Side-chain changes in a minibinder against dephospho-CoA kinase

This site on dephospho-CoA kinase from Candidatus Berkelbacteria posed a mixed chemical problem. Proline, glycine and tyrosine offered nonpolar surface, but among and beside them lay acidic and basic side chains, so a binder had to cover the former while accommodating the charges. Structures and binding effects were all computed, and nothing was tested at the bench.

Target sequence: MILGISGTFGGGKDTIAEYLIEKDFQHISCSDILREEARRRGLTVERENLRILGNEFLKKIGPGALAKKAVKEKTKKNLALSSVRQPGEVDYLHTIEDFKLIFVDAPIELRFERMKKRSENDPEKIEEQQMSLEDLKHREDLEMSGKSSQVLSYCKENADYLIDNSKTKEDLYKTIDKIITENK

Starting binder, 66 residues: QRNAPNFTAGEFGLTEEEWAKVLRKRDARVASARHVDRTGETLTFAEYEKRVPDATQEELDALIAQ

Folding the sequences together gives this model.
């Protein structure tokens, strides 16, 4: 089976991906496809290079280019596909019979609290340590007000499973286990 | 629907008939998501998918509007 992972910032996408890896899913991130291609071309993995490559793939391969490449790299029976964001990726993946899209969310205040706790004393997450609830709201509003925010709402409305991650990690795992069982 | 992308069957290597089936399943997912948002009641995608295969466009639009 192929499980796509989408959701809000701090909603639990990484927790789902990590759990699926423990369940012997192959994990591929759409954004890592771009990074690997940049490396193959001898380019630095910086934002502008990735943007140029992403536009090249869209022009040459068409909508869902990154998802198409990721599916071709599937080697295990089960694939967890993260960083599903673009409408073309969602629509392409839904042409695959055994594909299901998961959208995970939680209340923004809870997502903020979880982000602050997770980033506490982590030197790689200083920006998250300094982010206020209003900064998180502003970021999410920007994602909702432009083409990017239409992408997030598109993923939510086109998901096969809408998951509320407002409870425990164990509750999330039970929900994921049910999804795996339903799609065997 | 105005914000939905206008991809073509050819862009995914499908016939128009195959693509139309994909789009009908997409409408079932949208109907399910909007129902959850409106009521807090959960309908599975499978319940809306059962209504979609033989529905007219008017029937699909009515499910989405609920």
């Amino acid at each position: 089976m192929i499980l796509g992972i989408s959701g809000t910032f701090g909603g639990g996408k990484d927790t789902i991906a990590e759990y699926l890896i423990e369940k012997d899913f192959q994990h591929i991130s759409c954004s890592d496809i771009l990074r690997e291609e940049a490396r193959r071309r001898g380019l630095t993995v910086e934002r502008e290079n990735l943007r140029i490559l992403g536009n090249e793939f869209l022009k040459k391969i068409g909508p869902g280019a990154l998802a198409k490449k990721a599916v071709k790299e599937k080697t295990k029976k089960n694939l967890a596909l993260s960083s599903v964001r673009q409408p073309g990726e969602v629509d392409y993946l839904h042409t695959i019979e055994d594909f299901k899209l998961i959208f995970v969310d939680a209340p923004i205040e809870l997502r903020f609290e979880r982000m602050k706790k997770r980033s506490e004393n982590d030197p790689e997450k200083i920006e998250e340590q300094q982010m206020s609830l209003e900064d998180l709201k502003h970021r999410e509003d920007l994602e909702m007000s432009g083409k990017s925010s239409q992408v997030l709402s598109y993923c939510k409305e086109n998901a096969d499973y809408l998951i509320d991650n407002s409870k425990t990690k164990e509750d999330l795992y039970k929900t994921i286990d049910k999804i795996i069982t339903e799609n065997k | 629907q105005r914000n939905a992308p206008n991809f073509t069957a050819g862009e995914f290597g499908l016939t128009e008939e195959e693509w139309a089936k994909v789009l009908r399943k997409r409408d079932a997912r949208v109907a399910s998501a909007r129902h959850v948002d409106r009521t807090g009641e959960t309908l599975t995608f499978a319940e809306y998918e059962k209504r979609v295969p033989d529905a007219t466009q008017e029937e699909l639009d009515a499910l989405i509007a609920q």

Each variant was made from, and compared with, the working design, meaning the best one found up to that point. All mutations were in the binder.

The first variant combined E11->K and L14->R in the loop before the first helix. E11 had rested on target P63 and made a backbone hydrogen bond to K68, while L14 had touched T95. The pair was predicted to bind more weakly and was dropped. No reliable pose emerged. Added positive charge near target K68 may have been unfavorable.

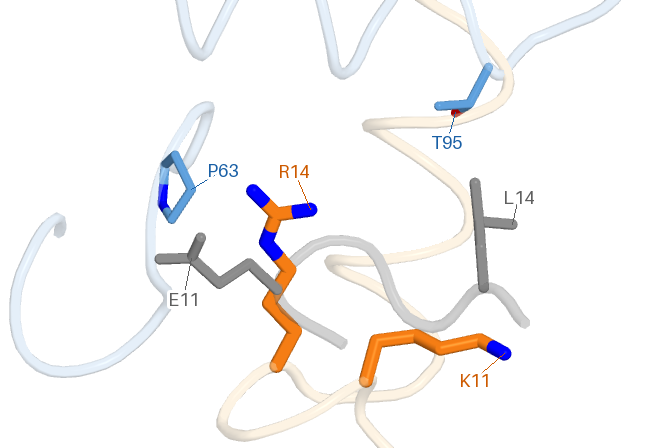
E11->K and L14->R overlaid on the earlier pose near target P63 and T95, with old side chains gray, new ones orange and target residues blue. Each close-up shows one of several predicted models, with close polar atoms joined by dashes; a bond that most other predictions lack is treated as absent in the text.

N3->H and A33->W came next. N3 had no steady contact, and A33, in the first helix, lay against target E157. Predicted binding was about unchanged, and neither was kept. H3 grazed target Y154, W33 reached L162 as well as E157, and binder F12 picked up target K68. Position 33 evidently had room for a large ring, but the extra contacts brought no net benefit.

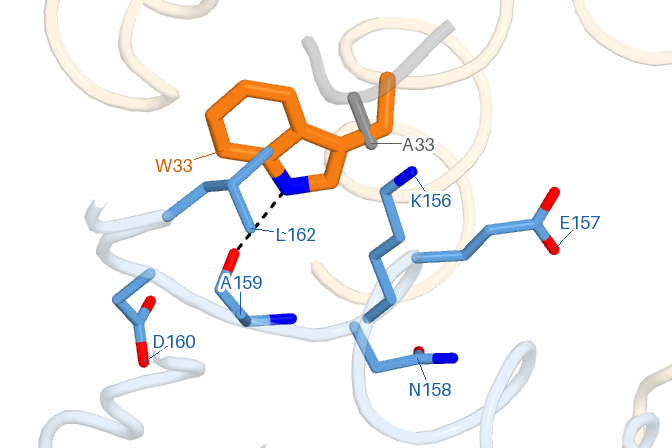
A33->W beside target K156 to D160 and L162.

V30->R altered a first-helix residue whose backbone was hydrogen-bonded to that of target E157. This variant was predicted to bind more weakly and could not be placed with confidence. Despite the nearby acid, a long, charged side chain may have fitted poorly where the backbones approached so closely.

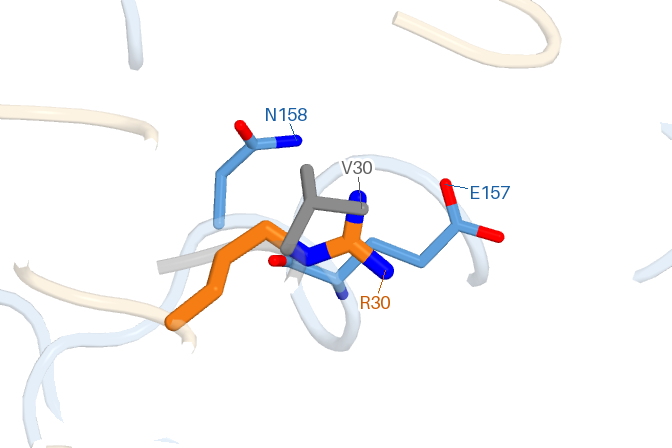
V30->R near target E157 and N158.

E11->K was then tried alone, again replacing the glutamate next to target P63 and K68. Weaker binding was predicted, with the pose uncertain. The charge reversal was therefore unfavorable without L14->R, plausibly because it brought two lysines together.

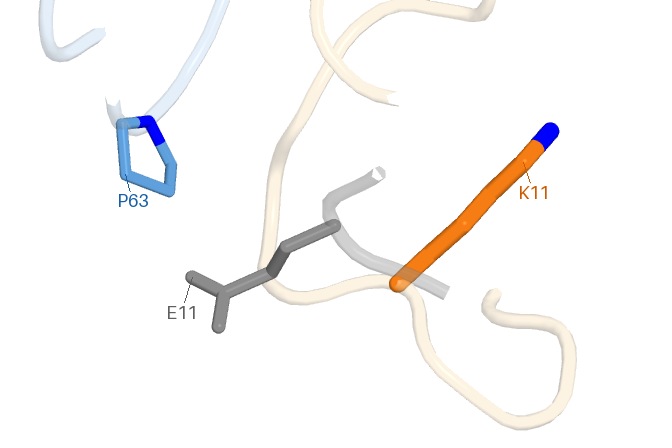
E11->K overlaid on the earlier pose near target P63.

R34->H replaced the first-helix arginine that formed a salt bridge with target E157. The variant was predicted to bind more weakly, and its position on the target was unresolved. Histidine, shorter and mostly neutral, probably could not sustain the ion pair.

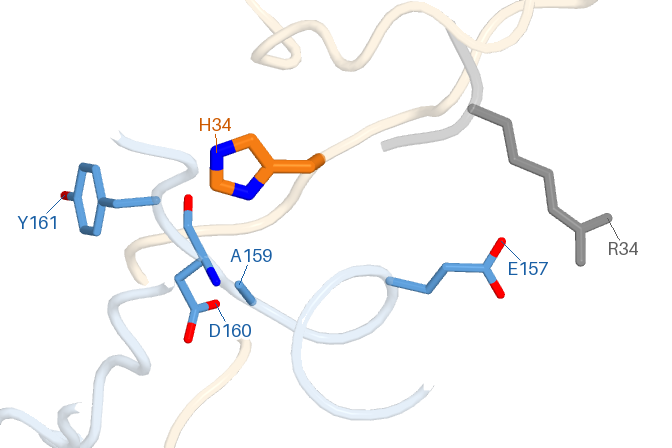
R34->H overlaid on the earlier pose near target E157, A159, D160 and Y161.

In the second helix, F45->M changed a residue that only brushed target K100 and D160. The prediction was again for weaker binding, without a dependable pose. Such light contacts did not explain the result, although the ring may have supported the binder's own fold.

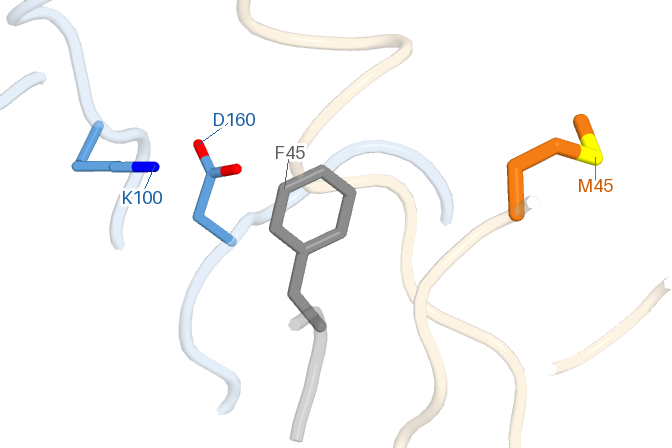
F45->M overlaid on the earlier pose near target K100 and D160.

T44->S removed a methyl group from the loop residue just before the second helix, which had no consistent target contact. This variant was predicted to bind far more tightly and became the working design. S44 settled against target Y161, binder F45 gained a backbone-to-backbone hydrogen bond with target D160, and binder R34 added packing against target E157. The smaller, unbranched side chain probably let this stretch of backbone sit closer to the target.

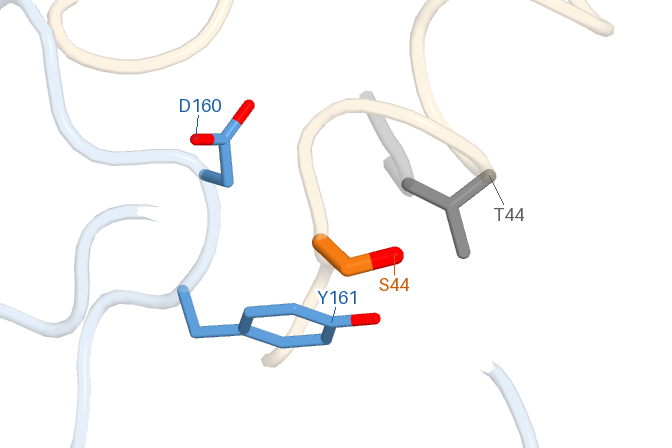
T44->S beside target D160 and Y161.

R29->S shortened a first-helix residue that had hydrogen-bonded to target H94, lain against H94 and N158, and paired with D160. The variant was predicted to bind far more weakly and had no credible pose. Serine was presumably too short to span these partners.

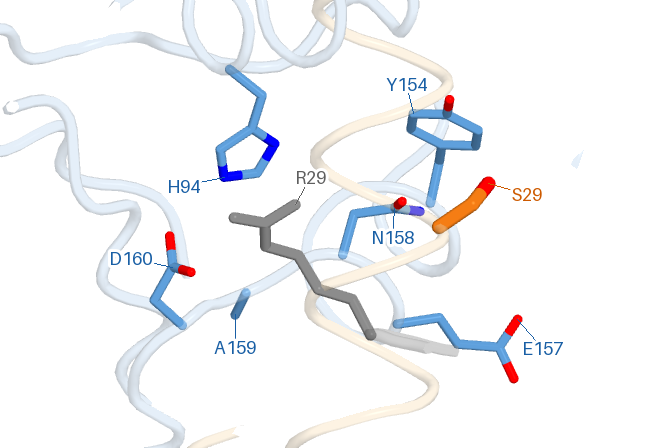
R29->S overlaid on the earlier pose near target H94, Y154 and E157 to D160.

F7->Q was paired with F45->H. The ring of F7, in the opening loop, had covered target P63, P87, G88 and D91, while F45 lay against D160 and bonded to its backbone. Much weaker binding was predicted, and no arrangement of the complex was convincing. Glutamine would be a poor cover for prolines, but position 45 had already proved sensitive, so either mutation could have been responsible.

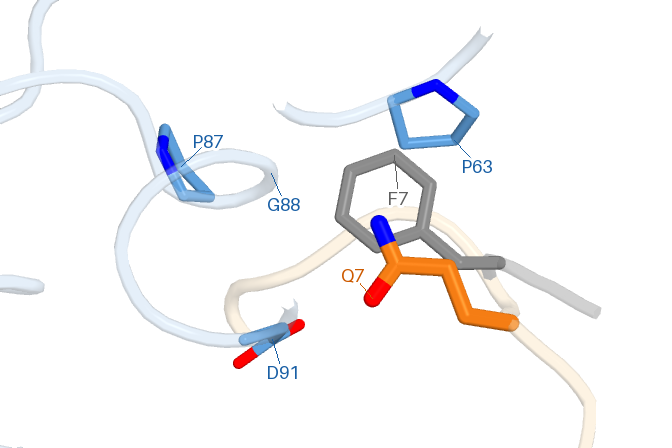
F7->Q near target P63, P87, G88 and D91.

F12->W enlarged the loop's other aromatic residue, which in the working design touched target P63, K68, D91, Y92 and T95. It was predicted to bind far more weakly, with no trustworthy pose. A site that surrounded a phenyl ring so closely may have lacked space for an indole.

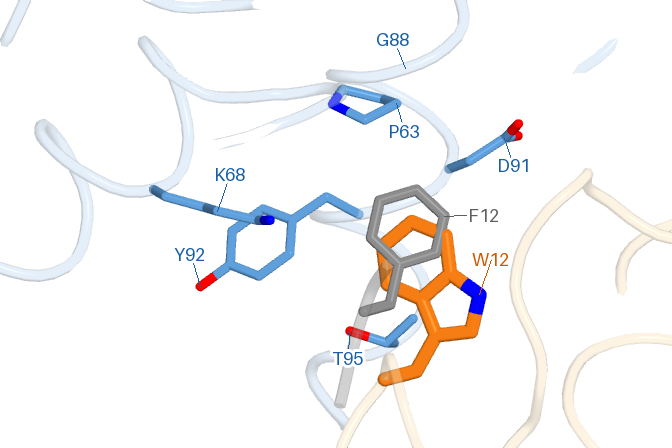
F12->W among target P63, K68, G88, D91, Y92 and T95.

Another variant joined F7->R to D37->P, replacing the ring over target P63, P87, G88 and D91 and the first-helix aspartate that paired with target K156. It too was predicted to bind much more weakly, and its placement was uncertain. Arginine would put charge on a largely nonpolar patch, while proline would remove a salt bridge and could distort the helix. These effects could not be separated.

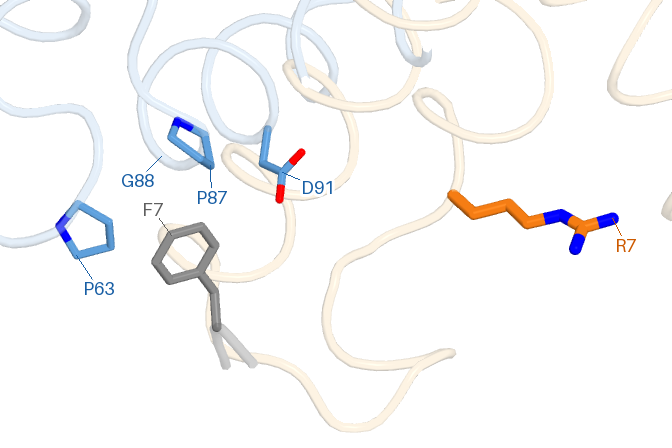
F7->R overlaid on the earlier pose near target P63, P87, G88 and D91.

V22->F and S32->F added two rings to the first helix, where V22 had touched target T95 and S32 had no lasting contact. The pair was predicted to bind more tightly and joined T44->S in the working design. F22 spread across target D91, H94 and T95, and F32 reached L162. Three binder contacts were lost: the hydrogen bond from E11 to target K68, that from R29 to target H94, and the packing of L14 on target T95. Broader surface coverage probably outweighed these losses, though neither ring was tested alone.

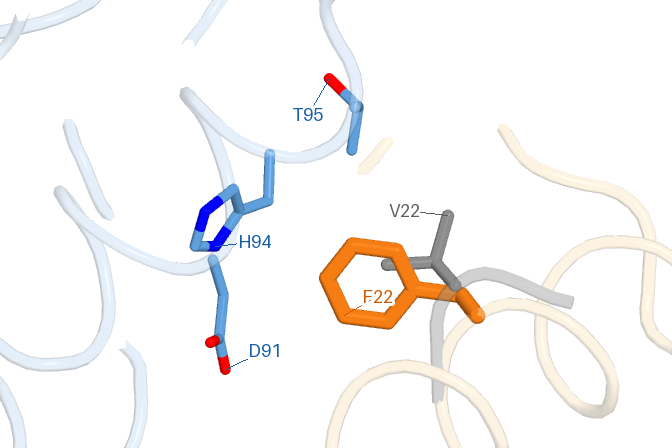
V22->F against target D91, H94 and T95.

V30->D changed the valine that now lay against target E157 as well as bonding to its backbone. Binding was predicted to be weaker. The backbone bond survived, but D30 put a negative charge close to target E157, and binder R34 lost its salt bridge to that residue. Repulsion probably contributed, and since arginine had also fared poorly, the position seemed to suit a compact, uncharged side chain.

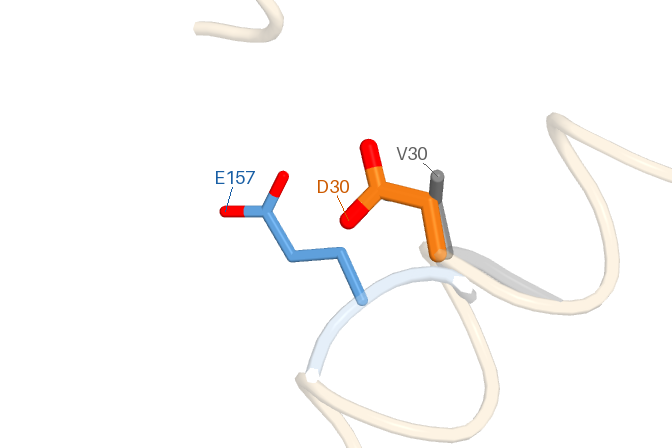
V30->D beside target E157.

R29->Y replaced the arginine that still touched target H94 and N158 and paired with D160. The variant was predicted to bind about as tightly as the working design and was not adopted. Y29 lay along target H94, N158, A159 and D160 and hydrogen-bonded to D160. Taken with the serine result, this suggested that reach and a polar tip mattered more than positive charge.

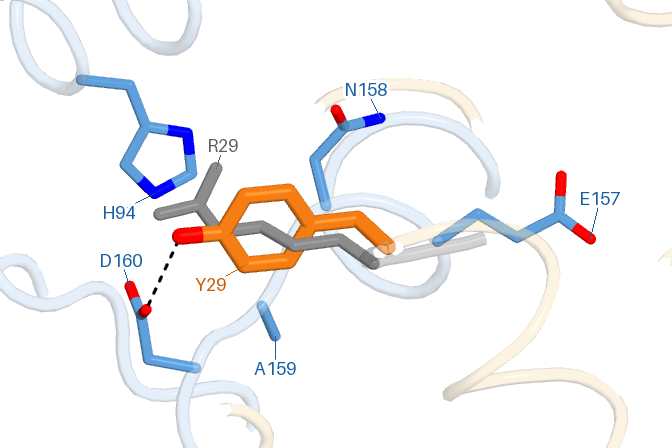
R29->Y near target H94 and E157 to D160.

F7->Q and R29->S were then combined, removing the ring over target P63, P87, G88 and D91 and the arginine spanning H94, N158 and D160. Far weaker binding was predicted, and the pose was undetermined. R29->S alone had caused a large loss earlier, so the share due to F7->Q remained unknown.

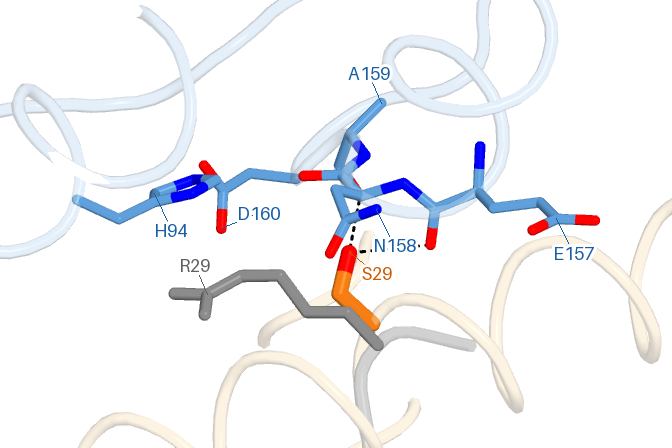
R29->S near target H94 and E157 to D160.

A33->N and S44->L altered the residues resting on target E157 and Y161, respectively. This variant was predicted to bind far more weakly. N33 hydrogen-bonded to the backbone of target K156, E157 and A159, and both new residues touched L162. Binder R34 gained packing on target E157, and binder K50 paired with target E182. However, binder V30 and F45 lost their backbone bonds to target E157 and D160, and binder F32 left target L162. The new contacts may have displaced the close backbone fit, although neither mutation was isolated.

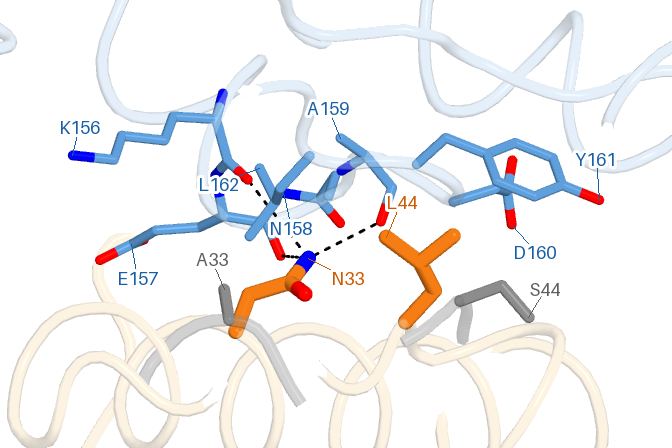
A33->N and S44->L along target K156 to L162.

The best design overall carried T44->S, V22->F and S32->F. It was predicted to bind far more tightly than the starting binder, through a confidently modelled interface.

Final binder: QRNAPNFTAGEFGLTEEEWAKFLRKRDARVAFARHVDRTGETLSFAEYEKRVPDATQEELDALIAQ

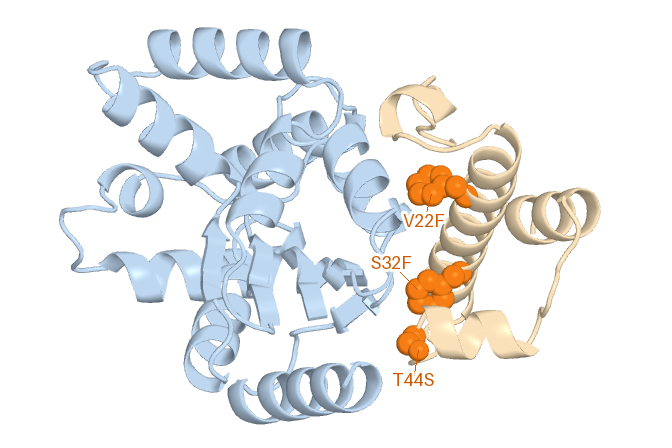
The final complex, with the target pale blue, the binder pale orange and side chains that differ from the start shown as orange spheres.

The predictions favored phenyl rings over the target surface running from P63 to T95. Binder F12 was preferred to tryptophan, and F7 covered the prolines, although it was only ever replaced alongside other mutations. F22 over target H94 and T95 and F32 on target L162 were favored as a pair.

Along target K156 to L162, the predictions favored a close backbone fit, with a small serine at binder position 44, phenylalanine at 45 and a compact, uncharged residue at 30. Position 29 called for a long side chain able to hydrogen-bond to target D160, with arginine and tyrosine serving about equally. Arginine was preferred to histidine at 34, opposite target E157, and binder D37 paired with target K156 in the final design. The changes to avoid were lysine at 11, either charge at 30, a short residue at 29, and new side-chain contacts gained at the expense of the backbone hydrogen bonds.